# Substitutions in a minibinder against Aeropyrum pernix thymine-DNA glycosylase

This site on the thymine-DNA glycosylase of Aeropyrum pernix posed a mixed chemical problem: nonpolar side chains and exposed loop backbone lay among both acidic and basic residues. A binder covering such a surface must make up for the water it strips from polar groups. The starting design, a 68-residue minibinder, faced it with four β-strands.

Target sequence: MLFLDKGRIEALRRRLIEWYRVYGDKDLPWRNTADPWAILVAAFLLRKTTARQVVRVYEEFLRRYPNPKALASAREDEVRELIRPLGIEHQRAKHLIELAKHIEARYGGRIPCSKEKLKELPGVGDYIASEVLLAACGSPEPLLDRNMIRILERVLGVKSAKKRPHTDPKMWSTARRIVPKDPDMAKEFNYGMLDLARKICTARKPLCTECPLNDICIYYNND

Starting design: MNYSFKKETKKLRIRVEILPREKGIIVNIALIEKEENMMAGPITMYFPKDMSLEKIVEIVKEELKQFD

Modelled complex:
């Protein structure tokens, strides 16, 4: 029987943030903006696409479509051509233009700092809403995806009873308890989780001997 | 090392983050309208790598006076 003790949570936060500051992908453009439009664009472009691929088109995309108004009036074929290197460009161009039109129609081109209102936008669920709240609104929301879920389960033994843990309200509330409340630390923690999951704590053959969390990790120490 | 601070006016919550990076120092100023909890749009500023944090904070605080 495992309890989420304060000492383990604090150790997780400290070690992950220290690791992120040295090894994290701090220079990704979408991690260095507070513009909610720029964050939404990144979130949509990153769907089924690597950060390396998105970096190749991201800055040009925002130069052409710096706000929802610009994209709402764009020709779909021009958007498709710009994002063609990423693939899925037919669906993605339509989804991005639809998003821009809804932001224009509902909010006059501004983007709300409300999870409920963000989720009313087409293609915006809990995860993307949390990305905007975290990066643009200073809210210490968890970026709760399969990556964070895997790390929380392995390191702390946190499990969901549901087949889709990312939809579990208990998983979201637990993740909120673990994410630091200070907004700067919350961003570093969340980005650290994503980068650790990609570089070290991979789904298959995790590199546990190189992991900054290995001495507190249940998965590593109980097998 | 990143640095941040907050300012509140009657109408706005303001969050400033100062991000030292390889090419220089990025400052993001998030402006949130309290009434509808709406983003008013960020202000972004860029500073050379060698400018001190103290000087950057001074310049940013002067810029924020327009919202008083």
């Amino acid at each position: 029987m495992l309890f989420l003790d304060k000492g383990r949570i604090e150790a997780l936060r400290r070690r992950l943030i220290e690791w992120y500051r040295v090894y994290g992908d701090k220079d990704l453009p979408w991690r260095n903006t507070a513009d909610p439009w720029a964050i939404l664009v990144a979130a949509f472009l990153l769907r089924k696409t690597t950060a390396r691929q998105v970096v190749r088109v991201y800055e040009e995309f925002l130069r052409r479509y710096p706000n929802p108004k610009a994209l709402a009036s764009a020709r779909e074929d021009e958007v498709r051509e710009l994002i063609r290197p990423l693939g899925i460009e037919h669906q993605r161009a339509k989804h991005l233009i639809e998003l821009a039109k809804h932001i224009e129609a509902r909010y006059g081109g501004r983007i709300p700092c409300s999870k409920e209102k963000l989720k009313e936008l087409p293609g915006v669920g809990d995860y993307i809403a949390s990305e905007v709240l975290l990066a643009a609104c200073g809210s210490p929301e968890p970026l709760l995806d399969r990556n964070m879920i895997r790390i929380l389960e392995r390191v702390l033994g946190v499990k969901s009873a549901k087949k889709r843990p990312h939809t579990d309200p208990k998983m979201w509330s637990t993740a909120r308890r673990i994410v630091p409340k200070d907004p700067d630390m919350a961003k570093e923690f969340n980005y650290g989780m994503l980068d650790l999951a990609r570089k070290i704590c991979t789904a298959r053959k995790p590199l546990c001997t190189e992991c900054p969390l290995n001495d507190i990790c249940i998965y590593y120490n109980n097998d | 090392m990143n640095y941040s601070f907050k300012k509140e006016t009657k109408k706005l919550r303001i969050r400033v983050e100062i991000l030292p990076r390889e090419k220089g120092i990025i400052v993001n100023i998030a402006l949130i309208e309290k009434e509808e909890n709406m983003m008013a749009g960020p202000i972004t500023m860029y500073f050379p790598k060698d400018m001190s944090l103290e000087k950057i904070v001074e310049i940013v605080k002067e810029e924020l006076k327009q919202f008083d």

All structures and effects on binding were computed, and none was tested experimentally. Each variant was made from the current lead, the best design up to that point.

## L19H, R21Q, I26S and A30N

Binder residues L19, R21 and I26 surrounded target N32, and R21 hydrogen-bonded to both N32 and the target's K26 backbone. Binder A30 grazed target A34 and A136. When modeled, the four substitutions appeared to impair binding severely.

No reliable pose emerged. Disruption around target N32 or crowding at binder position 30 may have been responsible.

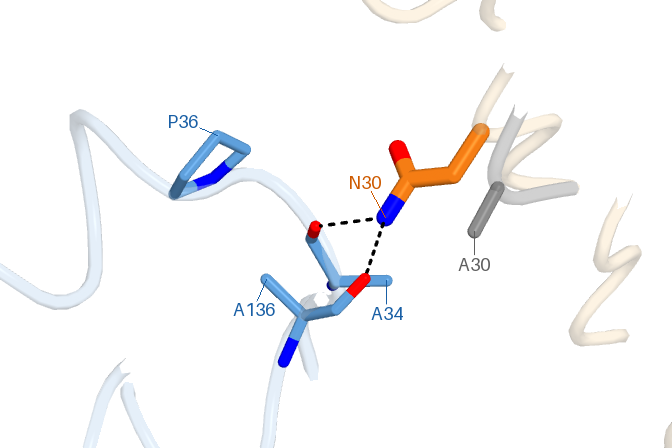
The A30N substitution near target A34, P36 and A136, with the old side chain gray, the new one orange and target residues blue. These views use one predicted model apiece and draw its polar contacts as dashes; the discussion ignores those that don't recur across predictions.

## E17S, M38F and M39L

Binder E17 formed a salt bridge with target K187, close to the like-charged D184. On strand 4, M38 lay against target Y107, R110, I111 and P112, while M39 touched P36, C113 and A136 and paired its backbone with I111. Binding was expected to decrease relative to the current lead.

S17 lost the salt bridge and F38 lost target I111, although L39 kept the methionine's contacts. Binder R15 also lost its salt bridge to target D184, so several losses may have added up.

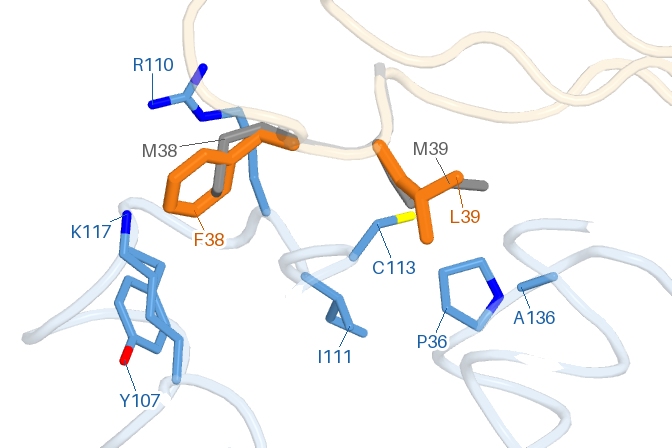
M39L and M38F among target P36, Y107, R110, I111 and C113.

## E17T, M38I and M39N

These substitutions replaced the same glutamate beside target K187 and both methionines around target I111. The predicted interaction lost a great deal of strength.

T17 hydrogen-bonded to target D184, but I38 touched only R110. N39 kept the backbone pairing and bonded to the target's A136 backbone, yet packed against P36 alone. The new polar bonds probably could not offset the reduced nonpolar contact.

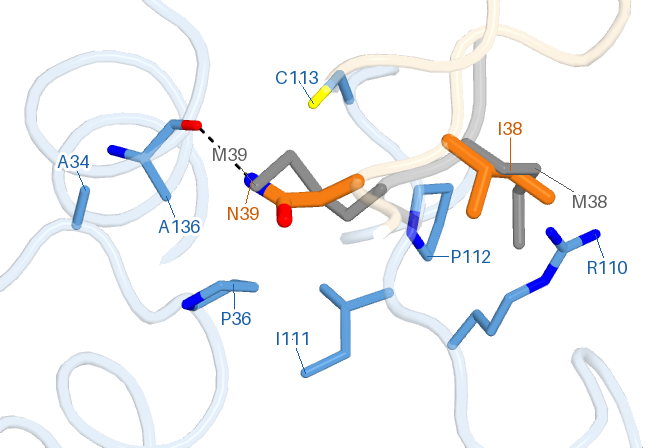
M39N and M38I with target P36, R110, I111 and A136.

## Y3K and E36Y

Binder Y3, on strand 1, had no persistent target contact, and loop residue E36 only brushed target K117. In the prediction, this variant looked like a small step backward.

K3 scarcely reached target D184, and Y36 remained marginal at K117. The contacts offered no clear explanation.

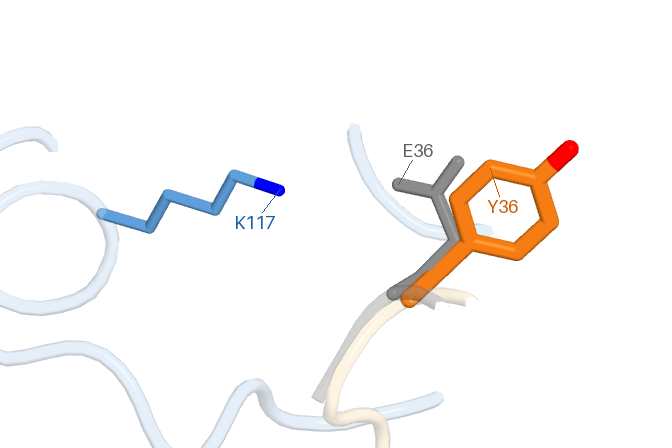
E36Y beside target K117.

## P42H and Y46R

On binder strand 4, P42 rested on target A34 and D35, while Y46 made no lasting contact. According to the prediction, the variant bound better than the current lead, and both substitutions were carried forward.

H42 touched only target D35, and R46 found no stable partner. Removing a proline may have favored regular strand geometry, but the contacts did not explain the gain, and neither substitution was isolated.

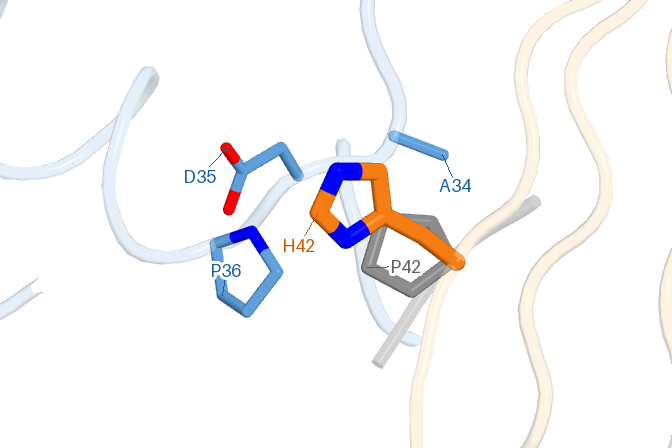
P42H with target A34, D35 and P36.

## E8L, E33D and H42N

Binder E8 lacked a consistent contact, E33 formed a salt bridge with target R110, and H42 lay on target D35. Computed affinity rose slightly, making this variant the current lead.

L8 stayed out of contact, and N42 retained D35. The shorter D33 hardly reached R110, which paired with binder E36 instead, and binder R13 bonded to the target's C137 backbone. These indirect changes may have supplied the small benefit.

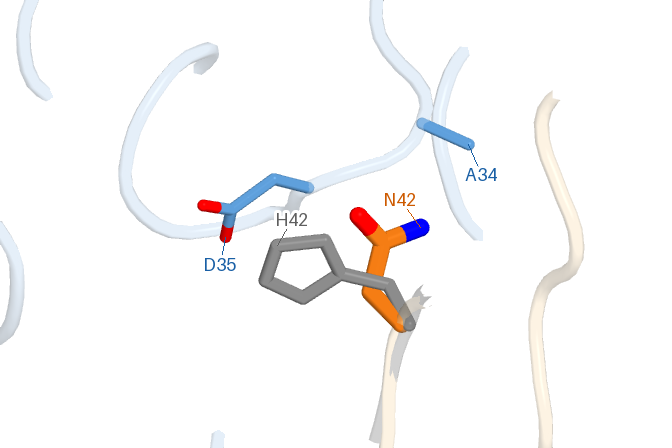
H42N beside target A34 and D35.

## E17S and N42H

Binder E17 still sat by target K187 and D184, and N42 touched target D35. The modeled pair of substitutions appeared to weaken binding.

S17 exchanged the salt bridge for a hydrogen bond to D184, while H42 kept D35. Binder L19 and R21 no longer packed against target N32, and the R13 bond disappeared, so the cost may have been spread across the interface.

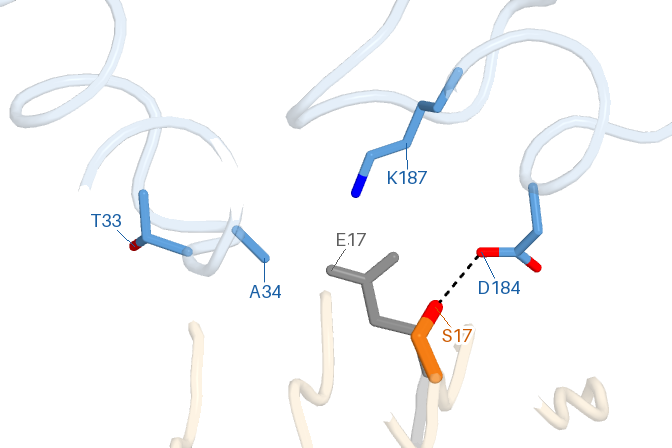
E17S with target D184 and K187.

## S4N, R15H, M39E and A40Q

Binder S4 and R15 both engaged target D184. M39 contacted target P36, C113 and the R110 and I111 backbone, and A40 skimmed R110. With these substitutions, binding was expected to fall far below that of the current lead.

The binder could not be placed with confidence. Burying a carboxylate at position 39 and removing the arginine that paired with D184 were both plausible causes.

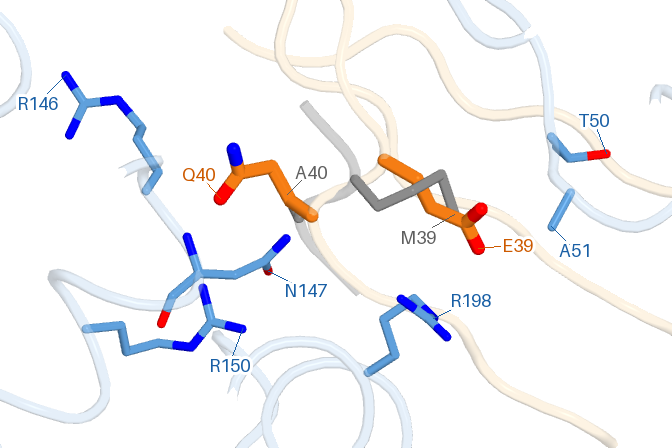
M39E and A40Q, with the old binder laid onto the new pose, near target T50, R146, R150 and R198.

## N28P, E35K and N42H

Binder N28, on strand 3, bonded to the target's N32 backbone and touched T33 and A34. Binder E35 had no regular partner, and N42 lay on target D35. The predicted interaction kept roughly the strength of the current lead, which was retained.

P28 lost the hydrogen bond but preserved the packing, H42 added target A34, and K35 remained free. The bond from position 28 therefore seemed dispensable.

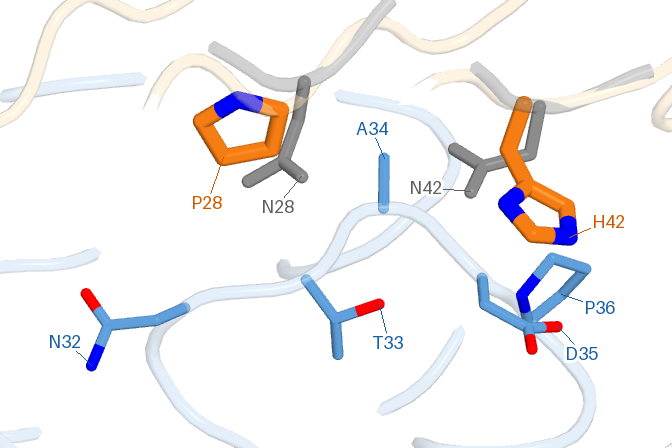
N28P and N42H along target N32 through P36.

## K6R and N28P

Binder K6 made no sustained contact, whereas N28 met the target loop from N32 to A34. As computed, the variant looked neutral and was not kept.

R6 formed a salt bridge with target D182 and touched P183, and P28 lay against all three loop residues. The new ion pair may have added little because water competes well for surface charges.

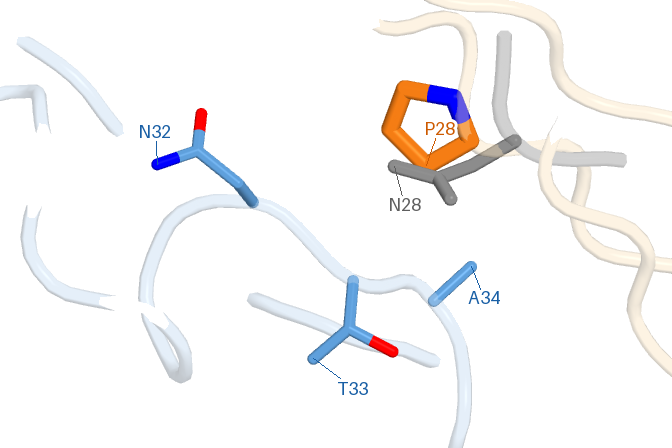
N28P against target N32, T33 and A34.

## L8E, E17S, M38F and N42A

Binder L8 was outside the interface, E17 paired with target K187, M38 covered the patch around target Y107, and N42 touched target D35. The variant was predicted to bind about as well as the current lead, which stood.

E8 made no stable contact, S17 bonded to target D184, and A42 kept D35. F38 retained all of the methionine's partners and added target K117, suggesting that the patch could accommodate an aromatic ring.

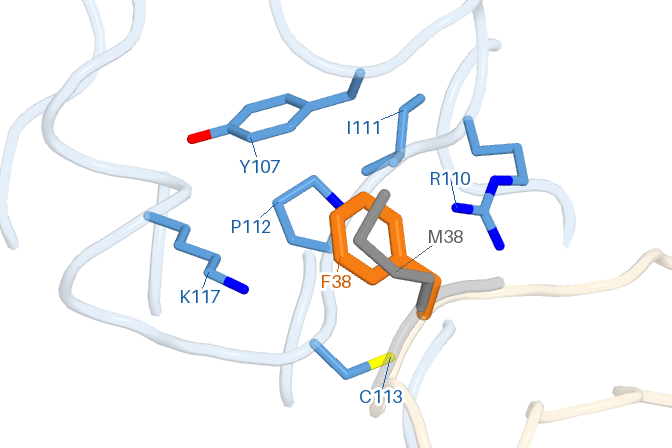
M38F with target Y107, R110, I111, P112 and K117.

## D33E, M39F, N42A and E63Y

Binder D33 grazed target R110, M39 lay against target P36 and C113, N42 touched target D35, and helix residue E63 had no steady partner. Modeled affinity held about level, leaving the current lead unchanged.

E33 regained the R110 salt bridge, A42 kept D35, and Y63 stayed unengaged. F39 lost C113 but preserved P36 and the backbone pairing with target I111. A large nonpolar replacement thus seemed tolerable, though the other substitutions could have masked a cost.

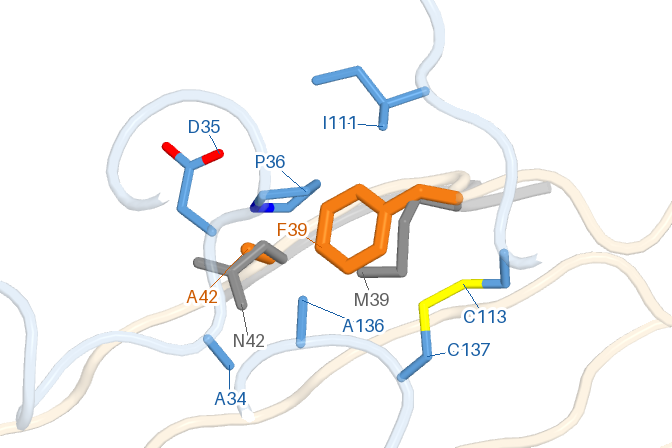
M39F and N42A near target D35, P36, I111 and C113.

## L19K, M38F, N42A and E54D

Binder L19 touched target N32, M38 occupied the target's Y107 patch, N42 met target D35, and helix residue E54 lay outside the interface. The predicted result looked like a tie, and the variant was set aside.

F38 again reached target K117, A42 touched A34 and D35, and D54 stayed clear. K19 kept N32 and bonded to the target's R31 backbone but approached the like-charged K187, effects that may have canceled.

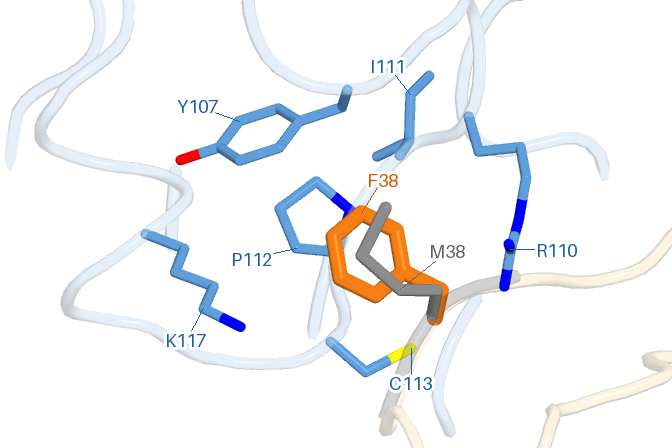
M38F among target Y107, R110, P112 and K117.

## E17S, N28P, N42H and V57I

Binder E17, N28 and N42 contacted target K187, the N32 loop and D35, respectively, while V57 in the helix had no persistent contact. The modeled combination appeared to enhance binding slightly and became the current lead.

S17 bonded to target D184, P28 lay on N32 and T33, and H42 covered A34 and D35. I57 did not engage the target. Unlike the unfavorable variant with only E17S and N42H, this one preserved the packing around N32. That implicated N28P, V57I or both in this context, although earlier variants containing N28P had been neutral.

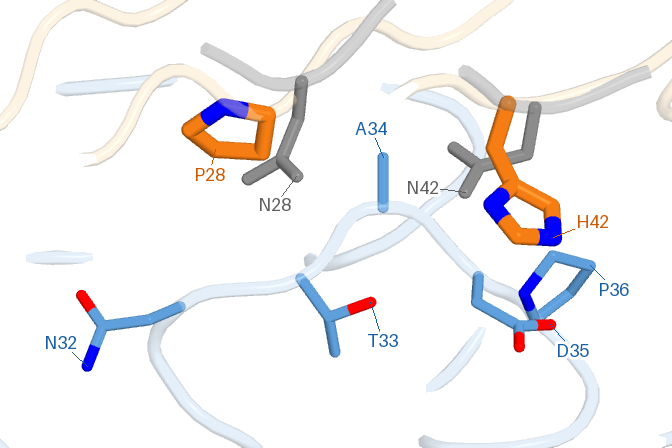
N28P and N42H with target N32, T33, A34 and D35.

## S4R, R21E and I26H

Binder S4 bonded to target D184, R21 engaged target K26 and N32, and I26 also lay against N32. Binding of this variant was expected to drop sharply relative to the current lead.

No dependable pose was obtained. Both variants that replaced binder R21 and I26 ended this way, suggesting that their contacts with N32 mattered, though other substitutions accompanied them each time.

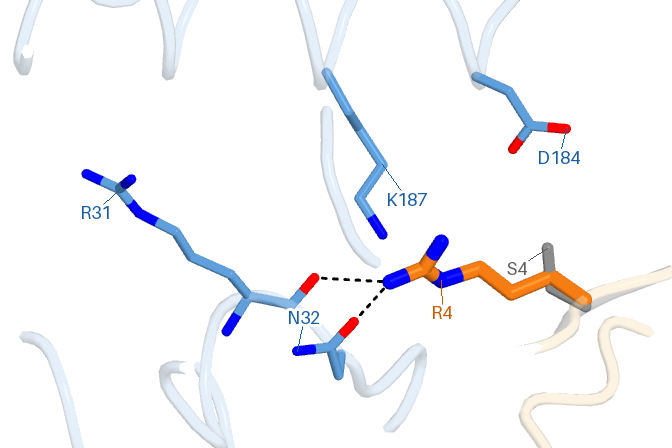
S4R, with the old binder laid onto the new pose, near target R31, N32, D184 and K187.

## The final design and the preferences of the site

The best design was the E17S, N28P, N42H and V57I variant, which also inherited E8L, E33D and Y46R. It was predicted to bind far better than the starting design, with a confidently modeled interface.

Final design: MNYSFKKLTKKLRIRVSILPREKGIIVPIALIDKEENMMAGHITMRFPKDMSLEKIIEIVKEELKQFD

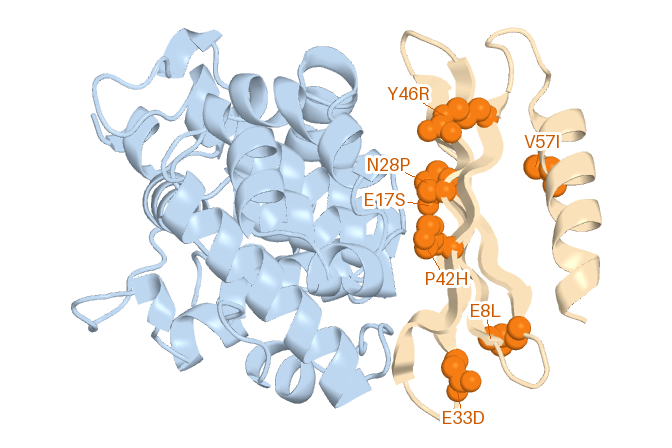
The final complex, with the target pale blue, the binder pale orange and side chains that differ from the start as orange spheres.

The predictions favored a binder whose strand 4 paired with the backbone of target I111 and C113 and carried large nonpolar side chains at positions 38 and 39. Methionine served at both, and phenylalanine was tolerated in some combinations. They also favored keeping binder R21 and I26 against target N32, and the hydrogen-bonding S4 and basic R15 at target D184.

Serine at binder position 17, proline at 28 and histidine at 42 were favored as a set together with I57, but gave mixed results in other combinations. The predictions argued against asparagine or glutamate at position 39, against dismantling the contacts around target N32, and against relying on an extra surface salt bridge. Because every variant combined substitutions, these positional preferences remained inferences.